# Mutating a nanobody against a Streptomyces DUF5133 protein

The target is a DUF5133 domain-containing protein from an unclassified Streptomyces.

Target sequence: MITPPPQTLRALLARYAEACVRMLEADTAARRRVVQDTAYTLCVATGTCDIKDALAEADRLLAEGRSDASVRRPGAGRDQAGQTLVA

Starting nanobody, numbered sequentially: QVQLQESGGGLVQAGGSLRLSCAASGSLPSNQLMGWYRQAPGKEREQVAGIVDKRSTWYADSVKGRFTISRDNDTVYLQMNSLKPEDTAVYYCAALGVDDSDGEPFGNYWGQGTQVTVSS

A model of the two together, with the target as the first chain:
């Protein structure tokens, strides 16, 4: 499993917060699904099983910065290059 | 039942700063969104910023770079810098409860609002 770059992880966190903000404004099945989908993506990206653990792991990864991001991969295969910085 | 209480609103000159606080009456899960919304006279309520846990944050484009949302347990803060007259509004604290097991909301909570007035 490839640990995402910090910028990508921040973008995933922002998408989750946005989904929650939108669902708070108006609770619809479509908006609930976006919250669930963004939570799932965070779980996959952090190698965790639920959103609370995903949020905690993302916080830990970002607090450590990028100095050694690849060391924290939980045995995933290696795939470098092709990941780009996106907002 | 969770109740939200805002504080920190007031009158400030353009370019100034204010810090809003919102305290919850009960304990909120770390995965629960807390956020700020605002409504100016004669306008629709709009989203300002939201936070889940410590680092999952979102900002409306109109406030990005000037406002910072943060959370300390069950209290959420909105630091508002470089305030403009168009930021004048009633600011509402809100929270969305989401069930960990299936992600379903279990309640929407809104504060009473706090007035922010930015004079030129």
């Amino acid at each position: 499993m490839i640990t995402p770059p910090p910028q990508t992880l921040r973008a995933l966190l922002a998408r989750y917060a946005e989904a929650c903000v939108r669902m708070l404004e108006a609770d619809t099945a479509a908006r609930r699904r976006v919250v669930q989908d963004t939570a799932y993506t965070l779980c996959v990206a952090t190698g965790t099983c639920d959103i609370k653990d995903a949020l905690a792991e993302a916080d830990r990864l970002l607090a450590e910065g990028r100095s050694d991001a690849s060391v924290r991969r939980p045995g995933a295969g290696r795939d470098q290059a092709g990941q780009t910085l996106v907002a | 039942q969770v109740q939200l209480q805002e504080s920190g609103g007031g009158l400030v000159q353009a370019g100034g700063s204010l810090r809003l606080s919102c305290a919850a009456s009960g304990s909120l899960p770390s995965n629960q969104l807390m956020g700020w919304y605002r409504q100016a006279p004669g306008k629709e309520r709009e989203q300002v910023a939201g936070i889940v846990d410590k680092r999952s944050t979102w900002y409306a484009d109109s406030v990005k770079g000037r406002f910072t949302i943060s959370r300390d347990n069950d209290t959420v803060y909105l630091q508002m810098n470089s305030l403009k007259p168009e930021d004048t509004a009633v600011y509402y604290c809100a929270a969305l409860g989401v069930d960990d097991s299936d992600g379903e909301p279990f309640g929407n909570y809104w504060g009473q609002g706090t007035q922010v007035t930015v004079s030129s």

All structures and binding effects described here were predicted by computer, not measured.

## 1. W58I and P105R

The starting nanobody was the first template. Its W58, in CDR2, lay against target A17, E18 and V21, and its P105, in CDR3, against target M23 and R32. With both replaced, predicted affinity fell sharply, and the mutant could not be placed reliably. Losing either ring might have been responsible.

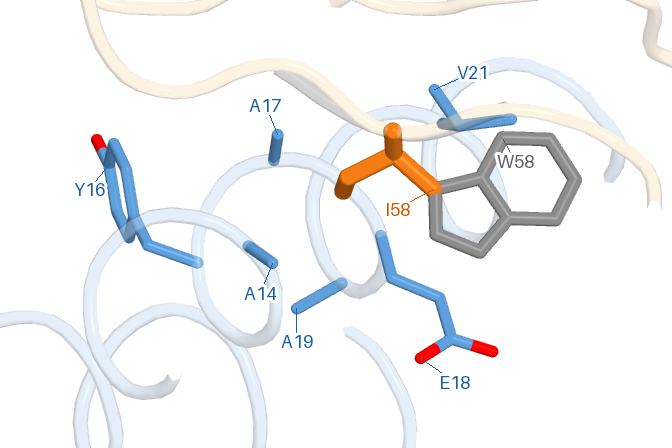
W58I overlaid on the template's pose near target A17, E18 and V21, with the old side chain gray, the new one orange and target residues blue. Throughout, dashed lines are the polar contacts of just the one model drawn; the description keeps to bonds found in a majority of the models.

## 2. P105Q

Here only the proline contacting target M23 and R32 was changed. The mutation was predicted to be very harmful, leaving no dependable binding pose. Proline restricts the backbone and offers a compact nonpolar surface, and flexible, polar glutamine probably replaced neither property.

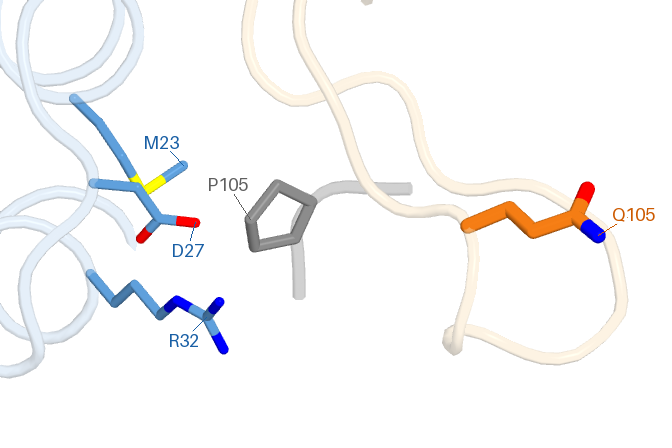
P105Q overlaid on the template's pose near target M23, D27 and R32.

## 3. G50F and R55I

In CDR2, G50 grazed target V21, while R55 touched target L62 and formed a salt bridge with D59. Predicted affinity rose, and this mutant became the template. F50 rested against V21, which the nanobody's Q47 no longer touched, and I55 contacted D59 without a salt bridge. Covering the valine with an aromatic ring may have helped, although the two effects could not be separated.

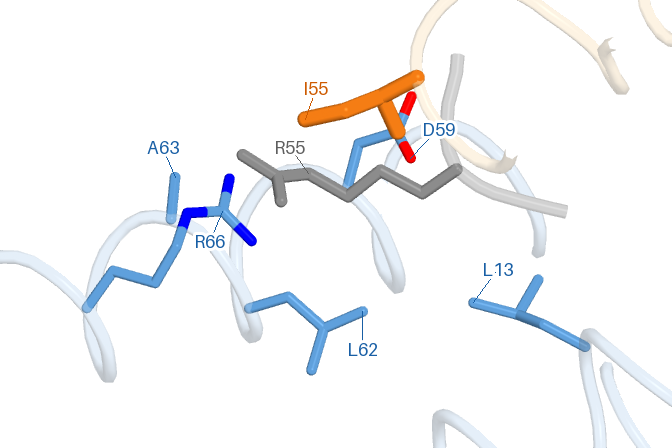
R55I near target L13, D59 and L62.

## 4. Y109H

Y109, in CDR3, made only marginal contact with target L24. The histidine mutant was expected to be a much weaker binder, and its position on the target was uncertain. So slight a contact does not explain this, though the tyrosine may have supported the loop's shape.

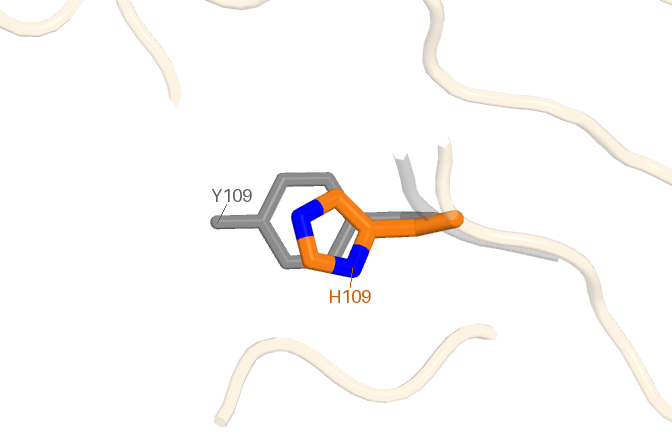
Y109H overlaid on the template's pose, with no target residue close enough to draw.

## 5. L96V and N108S

Both positions are in CDR3. L96 sat against target C20, M23 and L24, and N108 touched L24 and hydrogen-bonded to the backbone of M23 and L24. Predicted affinity was far lower. The nanobody shifted, V96 and S108 only brushed the target, and those hydrogen bonds disappeared. A new salt bridge from nanobody R45 to target E25 did not compensate. One or both shortened side chains probably lacked the necessary reach.

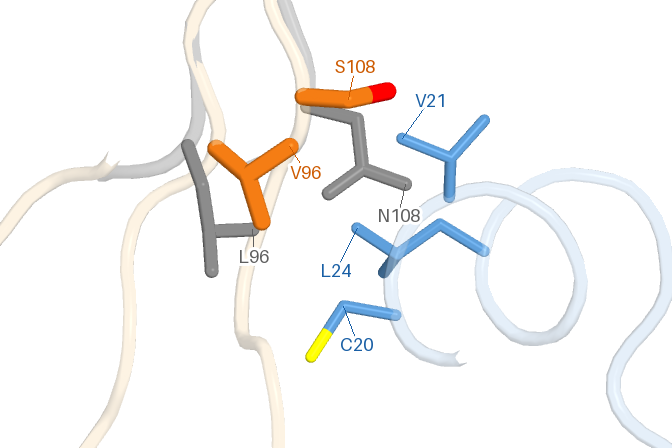
L96V and N108S near target C20, V21 and L24, with the template overlaid on the mutant's pose.

## 6. F50G and D99S

F50 covered target V21, and D99, in CDR3, lightly touched target I51. The pair was predicted to be strongly harmful, and no convincing complex emerged. Removing the ring plausibly contributed, but the starting nanobody had found a pose with G50, so D99S or the combination may also have mattered.

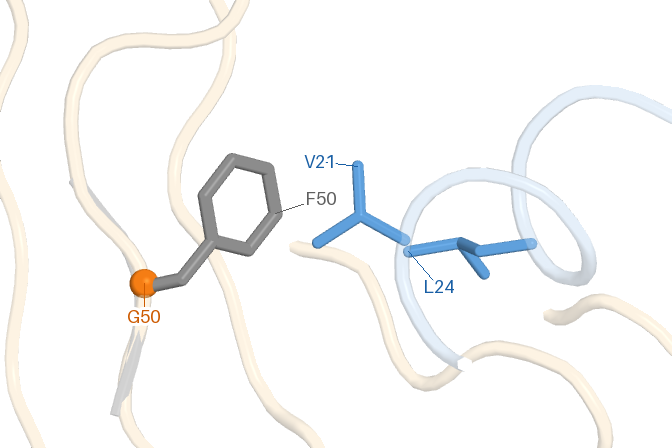
F50G overlaid on the template's pose near target V21 and L24.

## 7. Q32P and S56F

Q32, in CDR1, had no persistent target contact, and S56, in CDR2, just reached target L13. Predicted affinity was higher, and both mutations were carried forward. P32 met target Y16, while F56 spread over target L13, A14, A17 and L85. The added nonpolar contact from either or both may have outweighed the loss of backbone hydrogen bonds between nanobody D100 and target I51 and K52.

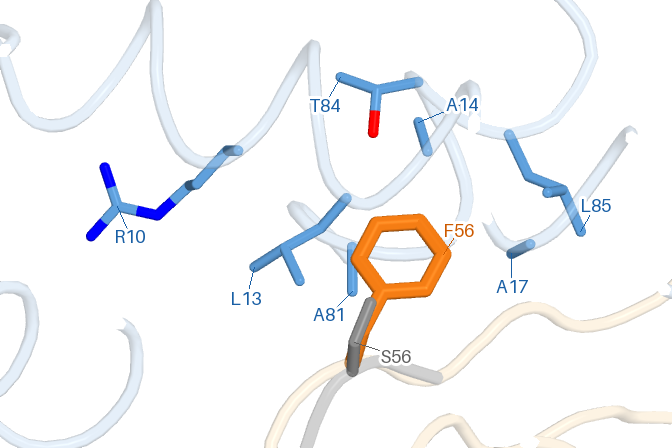
S56F near target L13, A14, A17 and L85, with the previous template overlaid on the mutant's pose.

## 8. F56L and L96S

This mutant replaced the ring lying across target L13, A14, A17 and L85, along with the leucine against target C20, M23 and L24. Predicted affinity dropped steeply. The pose moved, and L56 kept only L13 and A14. S96 hydrogen-bonded to the backbone of C20 and still touched L24, but lost M23. A small polar residue seems ill suited to that hydrophobic patch, though either mutation could have contributed.

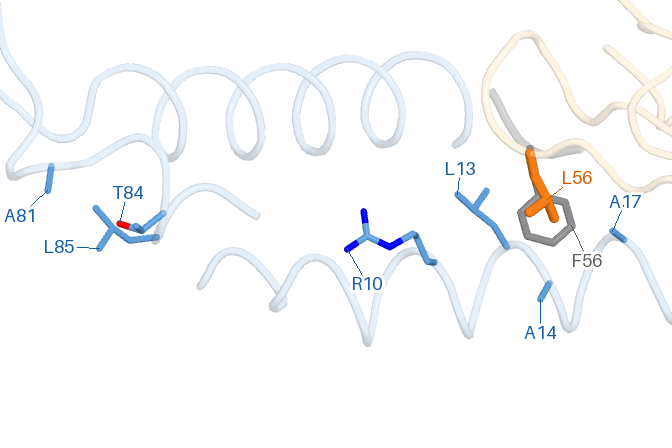
F56L near target L13, A14, A17 and L85.

## 9. F50W and V52I

In CDR2, F50 contacted target V21, and V52 lay among target Y16, A17 and L55. Enlarging both gave what was expected to be a far weaker binder. W50 additionally reached target A17 and L85, but I52 lost L55, as did nanobody D53. The extra bulk may have disturbed a close fit.

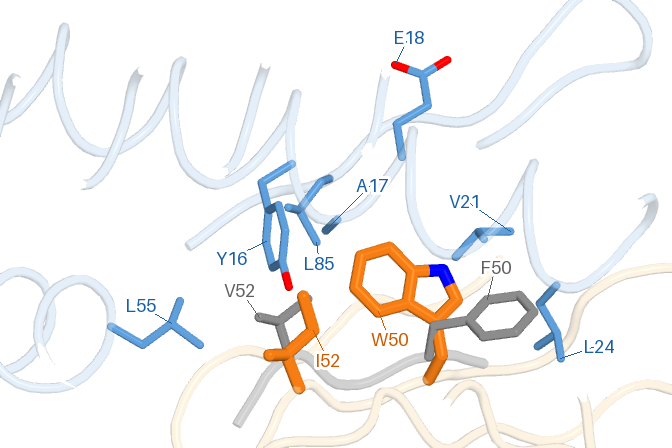
F50W and V52I near target Y16, A17, V21 and L55.

## 10. L96K

The leucine facing target C20, M23 and L24 was now changed alone. Predicted affinity fell a long way, and the model settled on no trustworthy pose. Burying a charge among nonpolar side chains is costly. Together with the valine and serine mutants, this suggested that position 96 needs both leucine's reach and its hydrophobicity.

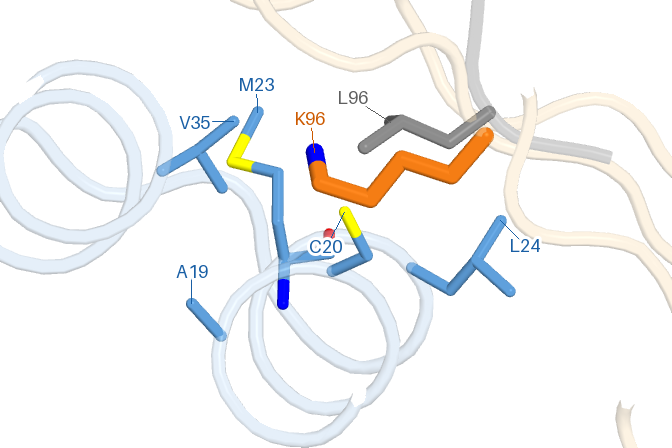
L96K overlaid on the template's pose near target C20, M23 and L24.

## 11. P32I and F50P

P32 rested on target Y16, and F50 on target V21. These mutations were predicted to be very harmful. Both new residues kept those partners, so their own contacts do not explain the result. Elsewhere, nanobody Q47 lost a hydrogen bond to target E25, and nanobody V52 left target L55. Proline cannot donate a backbone hydrogen bond and may have distorted the strand at position 50.

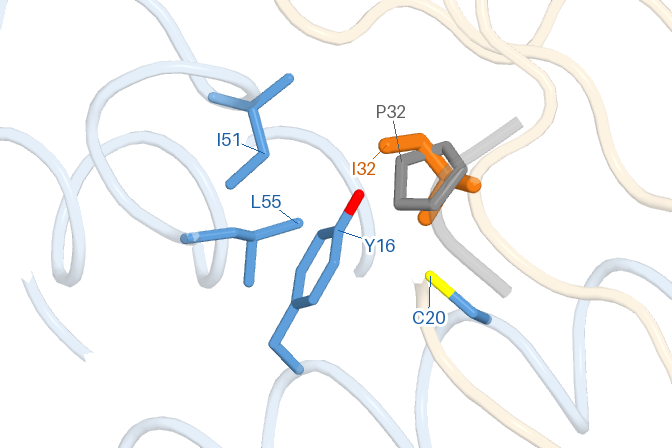
P32I near target Y16, C20, I51 and L55.

## 12. D53Y and E104L

D53, in CDR2, touched target L55, while E104, in CDR3, contacted target Q36 and formed a salt bridge with R32. The pair was predicted to be harmless but no improvement, so the template stayed. Y53 reached target L55, A56 and D59, and L104 kept only Q36. Either the salt bridge mattered little or new contacts offset its loss.

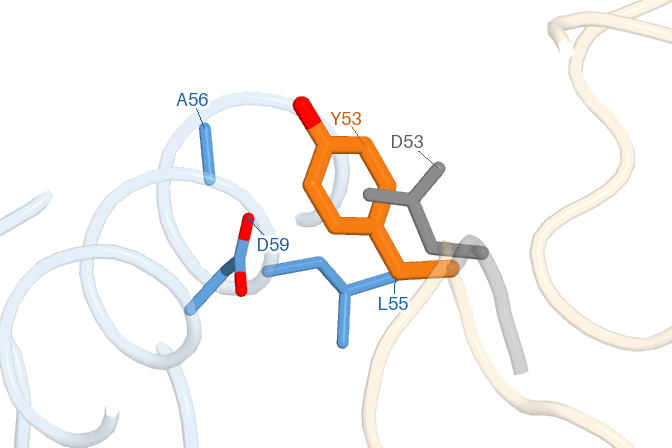
D53Y near target L55, A56 and D59.

## 13. F56L and D102S

F56 covered target L13, A14, A17 and L85, and D102, in CDR3, skimmed target Q36. Predicted affinity was essentially unchanged, and the template was retained. L56 held L13 and A14, and S102 still only skimmed Q36. Leucine thus appeared adequate at position 56, pointing to L96S as the likelier problem in mutant 8.

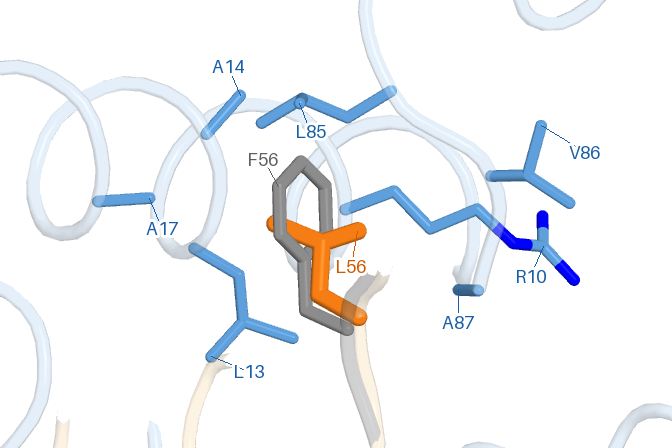
F56L near target L13, A14 and A17.

## 14. S30Y

S30, in CDR1, had no lasting contact with the target. The tyrosine was predicted to be helpful, and this mutant became the template. Y30 lay against target K52, probably because an aromatic ring pairs well with lysine's long, positively charged side chain. The predicted gain came even though nanobody E104 lost its salt bridge to target R32 and nanobody D53 approached the like-charged target D59.

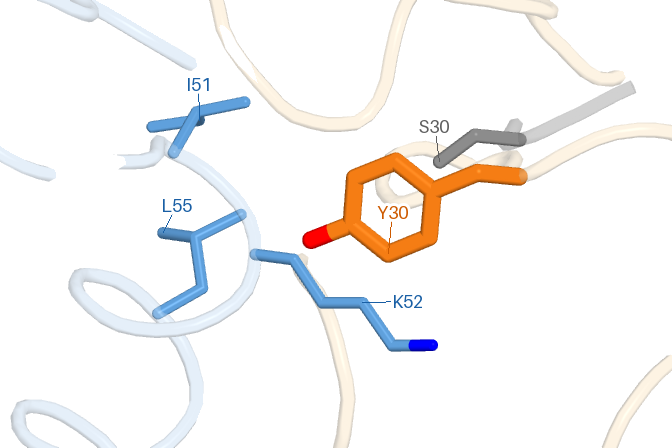
S30Y near target I51, K52 and L55.

## 15. F50G and P105R

F50 lay on target V21, while P105 contacted target M23, R32 and V35 and hydrogen-bonded to R32 through its backbone. Predicted affinity was much lower. The nanobody moved, and neither new residue kept a stable target contact. Arginine may have been repelled by R32, but glutamine's result suggested that losing proline was damaging enough. The share due to F50G remained unknown.

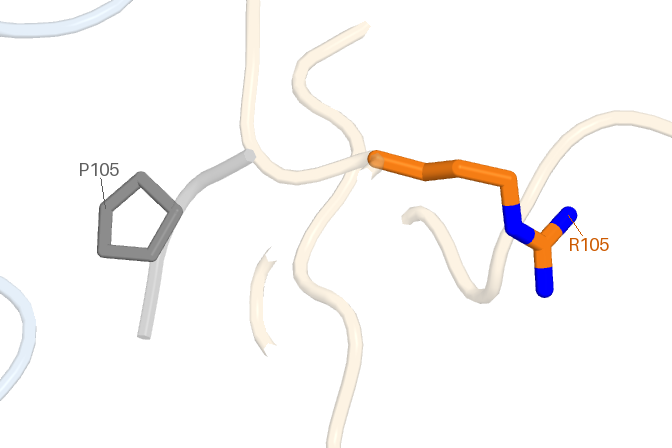
P105R, with the template overlaid on the mutant's pose and no target residue close enough to draw.

## 16. F56W and D99L

F56 now contacted target R10, L13 and A14, and D99 was barely in reach of target I51. This mutant was expected to be a weaker binder and was set aside. W56 touched L13, A14 and A17 but not R10, L99 gained nothing, and nanobody P32 lost target L55. The larger ring may have nudged the interface, or the aspartate may have helped shape CDR3.

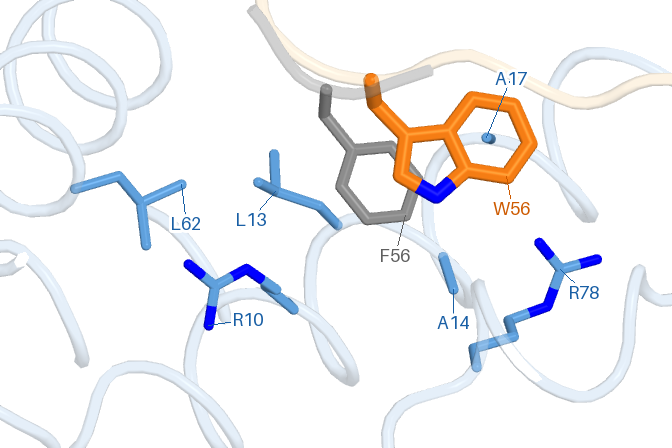
F56W near target R10, L13, A14 and A17.

## The resulting design

Mutant 14 was the best overall, carrying S30Y, Q32P, G50F, R55I and S56F. Its interface was modelled with confidence, and its predicted affinity was far higher than that of the starting nanobody.

Final sequence: QVQLQESGGGLVQAGGSLRLSCAASGSLPYNPLMGWYRQAPGKEREQVAFIVDKIFTWYADSVKGRFTISRDNDTVYLQMNSLKPEDTAVYYCAALGVDDSDGEPFGNYWGQGTQVTVSS

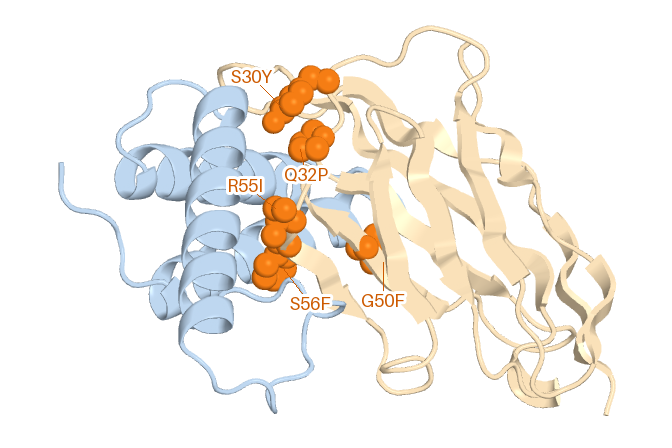
The whole final complex, with the target pale blue, the nanobody pale orange and side chains that differ from the start as orange spheres.

## What this target wants from a binder

The predictions favor nonpolar coverage of the target helix running from L13 to L24. Single mutations gave the clearest evidence for keeping nanobody L96 against target C20, M23 and L24, and nanobody P105 against target M23, R32 and V35. They also favored tyrosine at position 30, beside target K52, and at position 109, whose role was unexplained.

Paired mutations more tentatively favor F50 over target V21, P32 and V52 near target Y16 and L55, I55 near target L62, and phenylalanine or leucine at position 56 over target L13 and A14. N108, which hydrogen-bonds to the target backbone, is also worth keeping.

The predictions argue against shortened or charged residues at position 96, replacing the proline at 105, and enlarging 50 and 52 together. Salt bridges to target D59 and R32 appeared dispensable, since predicted affinity rose in steps that lost each of them.